# Side-chain swaps in a minibinder against a GNAT acetyltransferase

The target was a bacterial GNAT family N-acetyltransferase.

Target sequence: MSVQIRQYKDTDLDAVLSSWEVATRLAHPFMTEEFIAQERKNVAEIYLPNTDTWVAQIDGEVRGFIALMGNEVGAIFLQPEFHGQGVGKALMDKAQELHGDLEVEVFKENVIGRKFYARYGFEHLEEKQHEPTGQQLLRLKFTANNRIN

Starting binder sequence: MTEKEELEEALREWYRVAKEMRAEVEALMRRGDKKEAVRAIMRLMDLFEIGQQILLALEEVSQ

Backbone model:
Amino acid sequence: MSVQIRQYKDTDLDAVLSSWEVATRLAHPFMTEEFIAQERKNVAEIYLPNTDTWVAQIDGEVRGFIALMGNEVGAIFLQPEFHGQGVGKALMDKAQELHGDLEVEVFKENVIGRKFYARYGFEHLEEKQHEPTGQQLLRLKFTANNRIN
Amino acid sequence: MTEKEELEEALREWYRVAKEMRAEVEALMRRGDKKEAVRAIMRLMDLFEIGQQILLALEEVSQ
């Protein structure tokens, strides 16, 4: 398996959207077509143009990405069949290389996401309620040179 | 309540929350608040991961 982490280019748009959509449909088979189509449009037109995004290219194909707003990790996405193979770590290593210290928000109920961040070395910084939804959000911090080494 | 019934309720609540997140993105875009709209989309992606976790747990207890 050949993994390359490289910066997103506009020519990657279709690959990123298709990869995201396939994985999203597998994870949420009961969502309406309208809901998925609107989220695809939001990712294409709002999210990707306003983030610093890096892709995981595996055997020549885009399979995941990490989106950054400065040192804040906005999202990390990887097609499910590539989970557990170090690709998520490779994406985060790129973010850490670019910025050193990192921060991320994650819903308290996202157990899998929280485990990934904890294993990478993120530590709890604060917890607050997300007012529009009533859900609890955690802010986590990664401090360079104190956790990985 | 059984574990299955608890997970089914969690999945219904998840869907309600997802609709509210979508409405938040739309409201932020109408106000021209693009940076906050991007953050709301990020949170919706996080929420999708939670939905997957609930669905997988529900499938396990239903077998």

All structures here were predicted, and every verdict on binding was computed from them rather than measured.

## The binder's second helix and the target's strands

The first design combined Lys34Ala and Arg43Thr, and predicted affinity went down. Binder Lys34 had rested against target Asn50, whereas alanine found no steady partner. Binder Arg43 had formed a salt bridge with target Glu105 and lain against Phe107, His130 and Leu137. The short, neutral threonine kept only the two aromatic neighbours. The lost charge pair was a plausible cause, although the two swaps were not separated. The starting sequence remained the current lead.

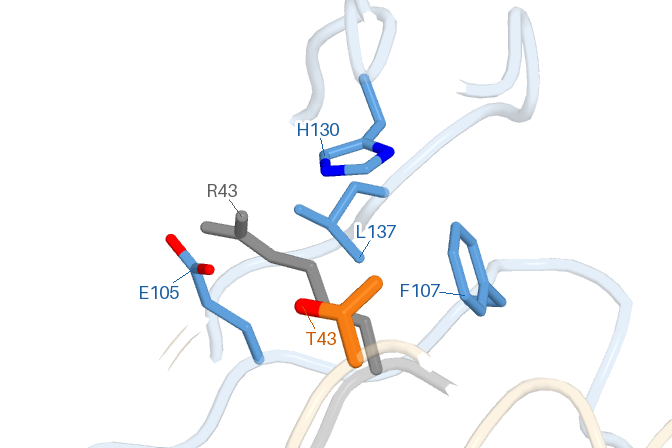
Arg43Thr beside target Glu105, Phe107, His130 and Leu137, with the old side chain in gray, the new one in orange and target residues in blue. The close-ups each come from a single predicted structure, whose polar contacts are dashed; some don't hold up in repeat predictions, and the text doesn't count them.

With Asp46Phe, predicted binding deteriorated sharply against the current lead. Binder Asp46 had fitted against target Val106 and Phe107, making hydrogen bonds to the Phe107 backbone and to Asn110. The variant could not be placed reliably on the target. Probably the bulky ring, which cannot make those bonds, was a poor fit for a site suited to a small polar group.

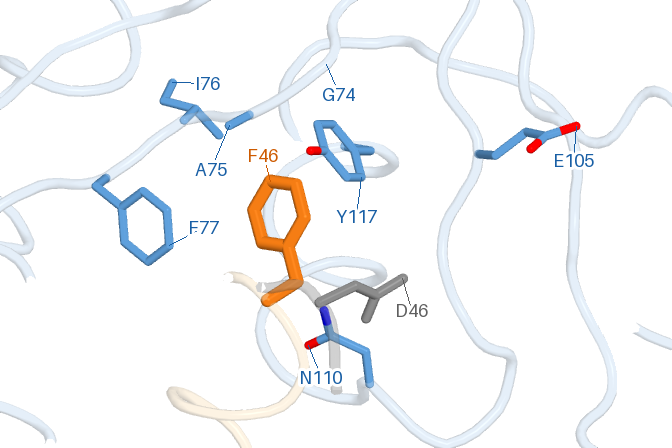
Asp46Phe among target residues including Gly74, Ala75, Ile76 and Asn110.

All told, the Gln53Phe design was predicted to bind more weakly. Binder Gln53 had hydrogen-bonded to target Asn110 and to the backbone of Val111 and Ile112. Phenylalanine retained only the packing against target Ile112, which suggested that nonpolar surface could not stand in for the amide.

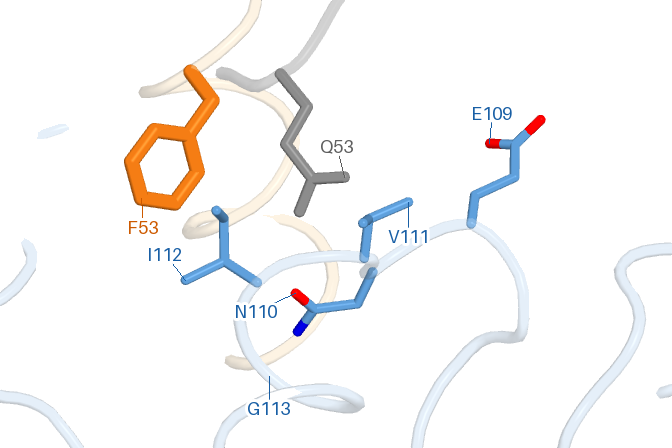
Gln53Phe beside target Asn110, Val111 and Ile112.

Pairing Met42Gln with Arg43Pro sent predicted affinity far down. Binder Met42 had nestled against target Tyr47, Met69 and Gly74, next to the salt bridge made by binder Arg43. No dependable model of the new complex emerged. Glutamine is more polar than methionine, and proline both removes the charge and tends to disturb a helix, so either could have contributed.

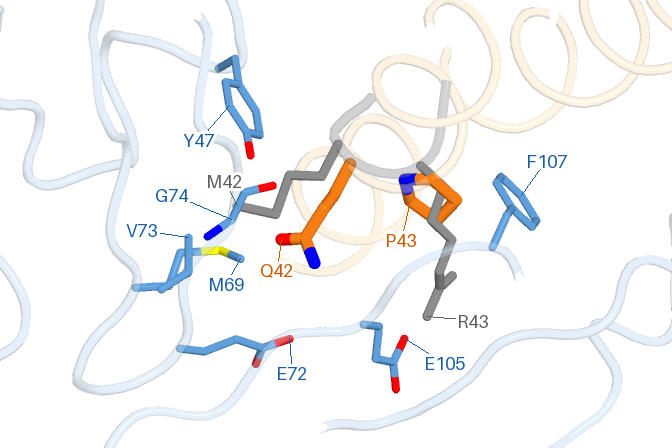
Met42Gln and Arg43Pro near target Tyr47, Met69, Gly74, Glu105 and Phe107.

When Asp46Phe was joined by Ile50Gly, modelled binding fell far below that of the current lead. Binder Ile50 had covered target Phe107, Glu109 and Asn110. Glycine would give up that packing and make the helix more flexible, but the binder's placement was too uncertain to show this. Because Asp46Phe was already very damaging alone, the cost of the glycine remained unknown.

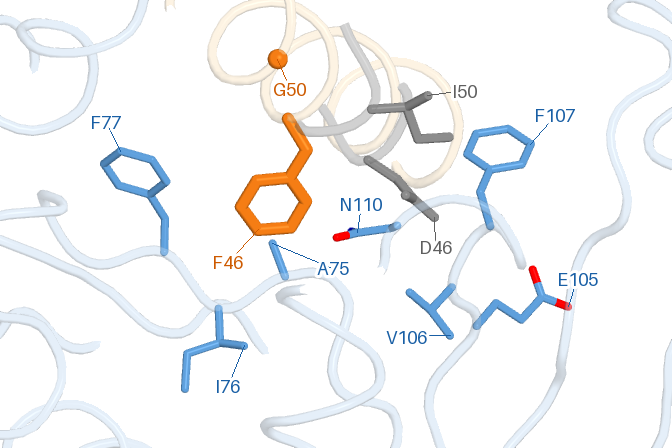
Asp46Phe and Ile50Gly near target Val106, Phe107 and Asn110.

## The rim loop and the middle of the binding face

Overall, the Leu55Gln design was expected to bind about as well as the current lead. Binder Leu55 had touched target Ala27, Pro29 and Phe30, while glutamine reached only Pro29. This edge position apparently tolerated a polar residue, though a new salt bridge from binder Arg22 to target Glu34 may have compensated. The swap was not kept.

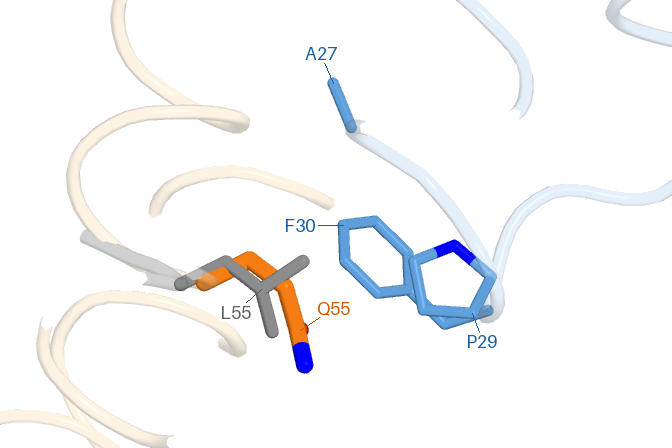
Leu55Gln beside target Ala27, Pro29 and Phe30.

For Glu24Leu with Ile41Val, predicted affinity stayed flat. Leucine at binder position 24 gave up a hydrogen bond to target His130 but still met Pro132. Valine at binder position 41 reached the same target residues as isoleucine: Asn42, Ile46 and Tyr47. The hydrogen bond seemed dispensable in this pairing and the smaller branched side chain sufficient, but neither swap was carried forward.

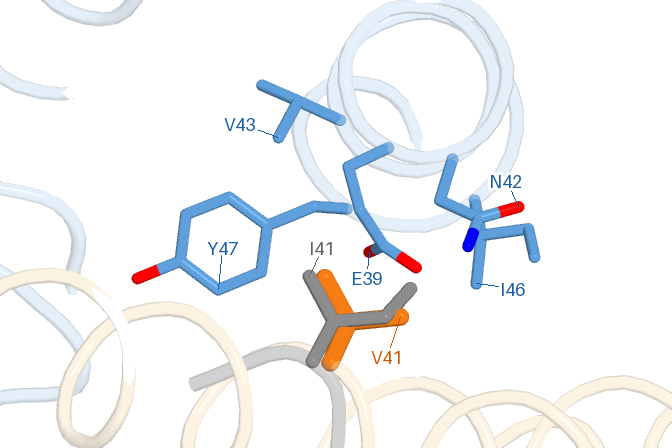
Ile41Val facing target Asn42, Ile46 and Tyr47.

With Arg43Pro alone, predicted binding deteriorated relative to the current lead. Proline touched only target Phe107 and, like threonine before it, lost the salt bridge to Glu105. Both results pointed to a preference for a long, positive side chain. The decline was smaller than with Met42Gln included, implying that the glutamine had added to the earlier damage.

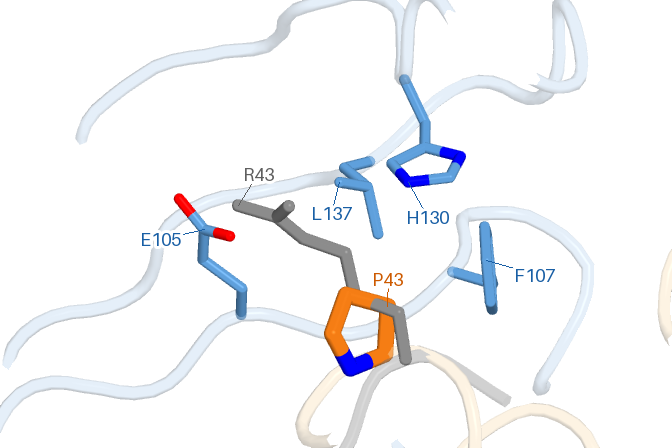
Arg43Pro beside target Glu105, Phe107, His130 and Leu137.

On balance, the Leu44Arg design was predicted to bind no differently. Binder Leu44 had leaned on target Glu39, and arginine turned that contact into a salt bridge. Meanwhile, binder Arg22 lost its own bridge to the same glutamate. One charge pair seemed simply to have replaced another, and the current lead stayed unchanged.

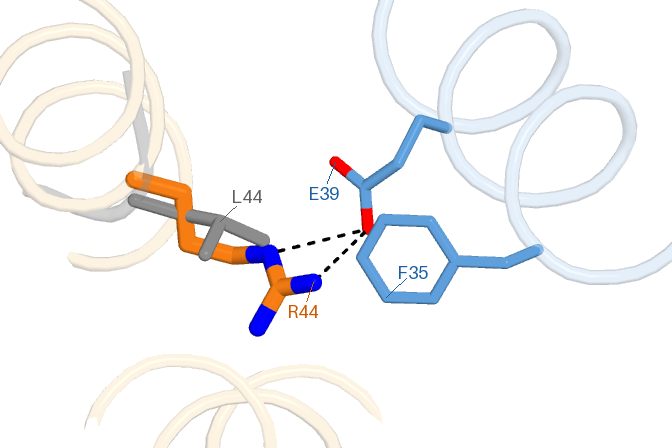
Leu44Arg near target Phe35 and Glu39.

Leu44His together with Gln53Phe drove computed affinity steeply down. Histidine gained a hydrogen bond to target Glu39, while phenylalanine again forfeited those to target Asn110, Val111 and Ile112. The pair fared worse than Gln53Phe alone, suggesting a cost from histidine that its contacts did not explain.

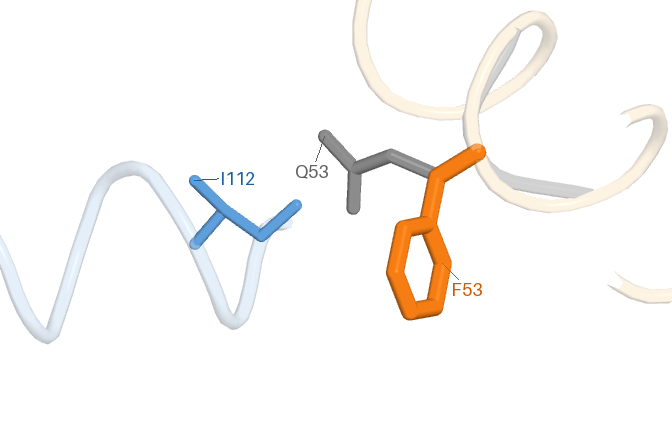
Gln53Phe beside target Ile112, with the old binder superimposed on the new pose.

## Around target Phe107 and along the binder's first helix

With Leu47His, predicted binding improved over the current lead. Binder Leu47 had only grazed target Phe107, and histidine made similarly faint contact with Phe107 and Gln135, so local contacts explained little. Farther away, binder Arg12 settled against target Phe30, and binder Tyr15 and Ala18 against target Phe35, perhaps reflecting a better seating of the first helix. This design became the current lead.

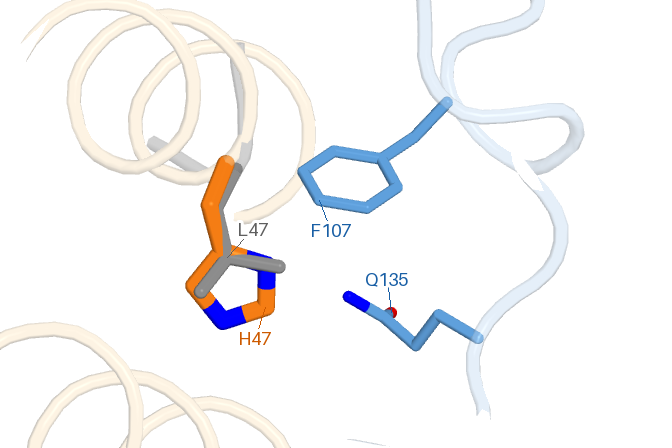
Leu47His near target Phe107 and Gln135.

All told, the design adding Trp14Gln and Val25Ile was predicted to bind more strongly. Binder Trp14 had lain against target His28 and Met31, whereas glutamine made a hydrogen bond to His28. At binder position 25, both side chains merely brushed target Asn42. The new bond offered one explanation, but neither swap was tried alone. Both passed into the current lead.

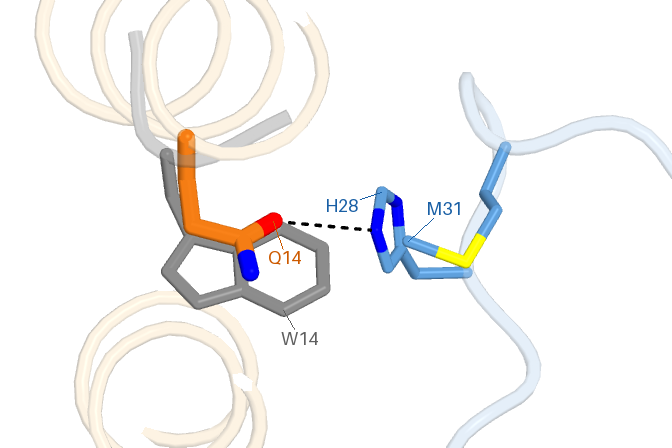
Trp14Gln beside target His28 and Met31.

Arg22Val moved predicted affinity up. Binder Arg22 had been modelled against target Phe35 and Gln38, with a hydrogen bond to the Phe35 backbone and a salt bridge to Glu39. Valine kept only the Phe35 packing, while binder Met42, Met45 and His47 gained contacts with target Val73, Val43 and Phe107, respectively. A compact nonpolar group may have suited the aromatic ring better than a flexible, charged one that is costly to strip of water. The swap joined the current lead.

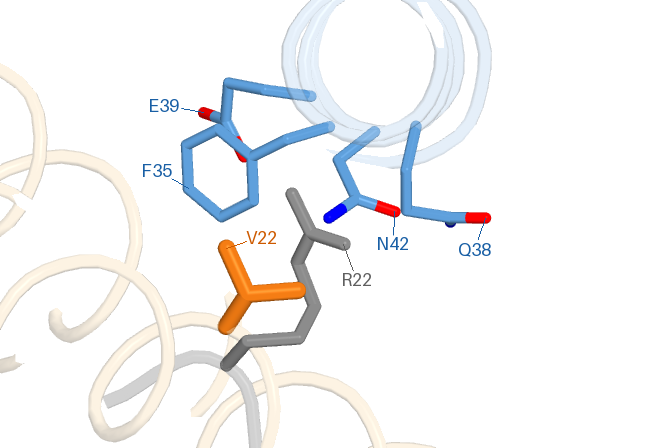
Arg22Val facing target Phe35, Gln38, Glu39 and Asn42.

With Leu11Val, modelled binding deteriorated greatly against the current lead. Binder Leu11 had spanned target Pro29 and Phe30, but the shorter valine reached only Phe30. Binder Arg12 also lost target Phe30, and binder Tyr15 lost its hydrogen bond to target Thr32 and its packing against Phe35. Leucine's reach, and perhaps its greater helix propensity, appeared to hold this whole stretch in place.

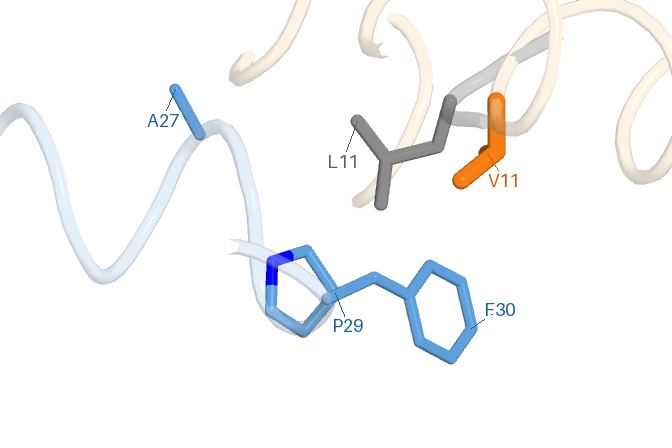
Leu11Val beside target Ala27, Pro29 and Phe30.

## The binder's second helix near target Ala27 and Glu39

Taken as a whole, the Gln52Trp design was expected to bind much like the current lead. Binder Gln52 had contacted target Ala27, and tryptophan extended to Pro80 and His83 as well. The added surface apparently offered little net benefit, and the swap was not retained.

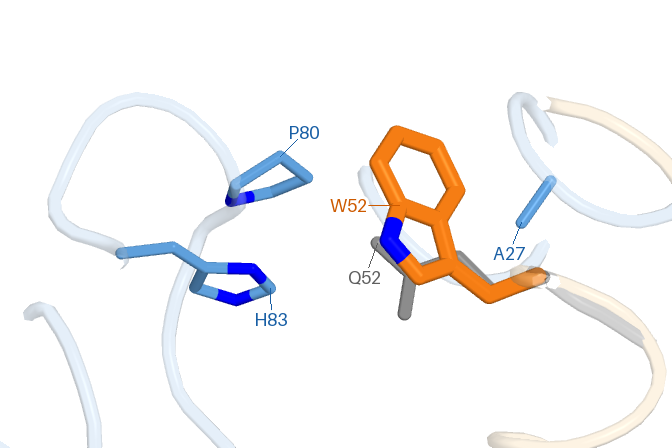
Gln52Trp near target Ala27, Pro80 and His83.

For Leu44Tyr with Gln52Tyr, predicted affinity went down. Binder Tyr52 reached the same target residues as tryptophan had. Binder Tyr44 kept leucine's contact with target Glu39, added a hydrogen bond to it, and met Trp20 and Phe35. Elsewhere, binder Tyr15, Met21 and Met45 lost interactions with target Thr32, His130 and Val43, respectively. Since binder position 52 had tolerated a large ring, crowding at position 44 seemed the likelier cause, although it was not isolated.

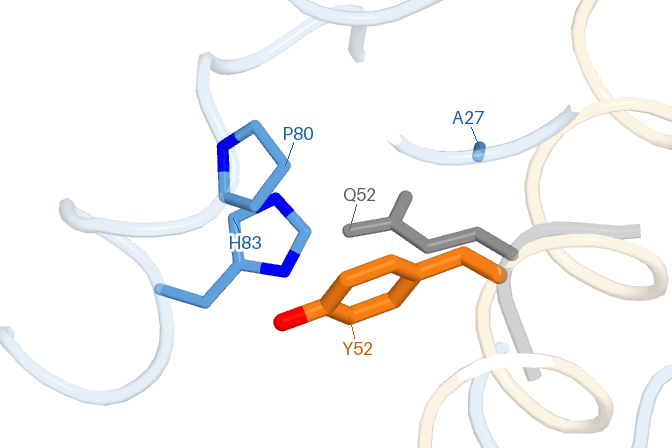
Gln52Tyr near target Ala27, Pro80 and His83.

## The whole interface

The best design carried Trp14Gln, Arg22Val, Val25Ile and Leu47His, and its predicted binding was far better than that of the starting sequence.

Final binder sequence: MTEKEELEEALREQYRVAKEMVAEIEALMRRGDKKEAVRAIMRLMDHFEIGQQILLALEEVSQ

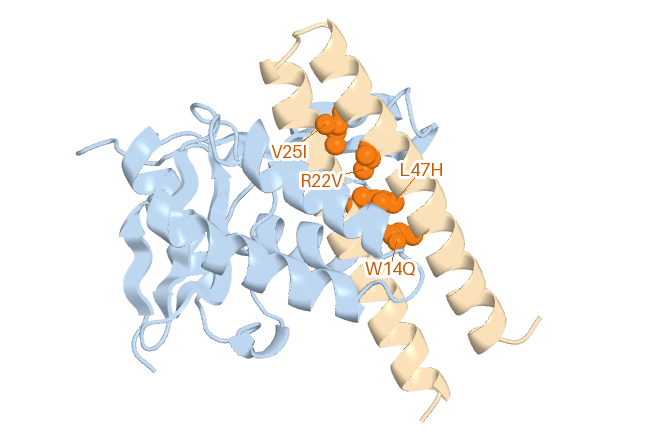
The final complex, with the target in pale blue, the binder in pale orange and side chains that differ from the start as orange spheres.

On the binder's second helix, the predictions favored specific polar side chains: a long, positive Arg43 for target Glu105, a small Asp46 for target Asn110 and the Phe107 backbone, and the amide of Gln53 for the backbone of target Val111 and Ile112. Nonpolar packing accompanied them, with binder Ile41, Met42 and Met45 around target Tyr47, and binder Phe48 among target Trp20, Met31 and Phe35. Binder Met45 and Phe48 were never varied, so their importance was inferred from contacts alone.

On the first helix, the predictions favored binder Leu11 against target Pro29 and Phe30, and a compact, nonpolar Val22 alongside binder Tyr15 on target Phe35. They also favored binder Gln14 and Ile25 as a pair, and His47 on the second helix, for less clear reasons. Binder positions 24, 41, 52 and 55 tolerated some change.

The predictions argued against phenylalanine at binder position 46 or 53, proline at 43, shortening Leu11 and, less certainly, glutamine at 42 or a ring at 44. Extra contacts alone did not ensure better predicted binding, particularly when existing ones were lost in exchange.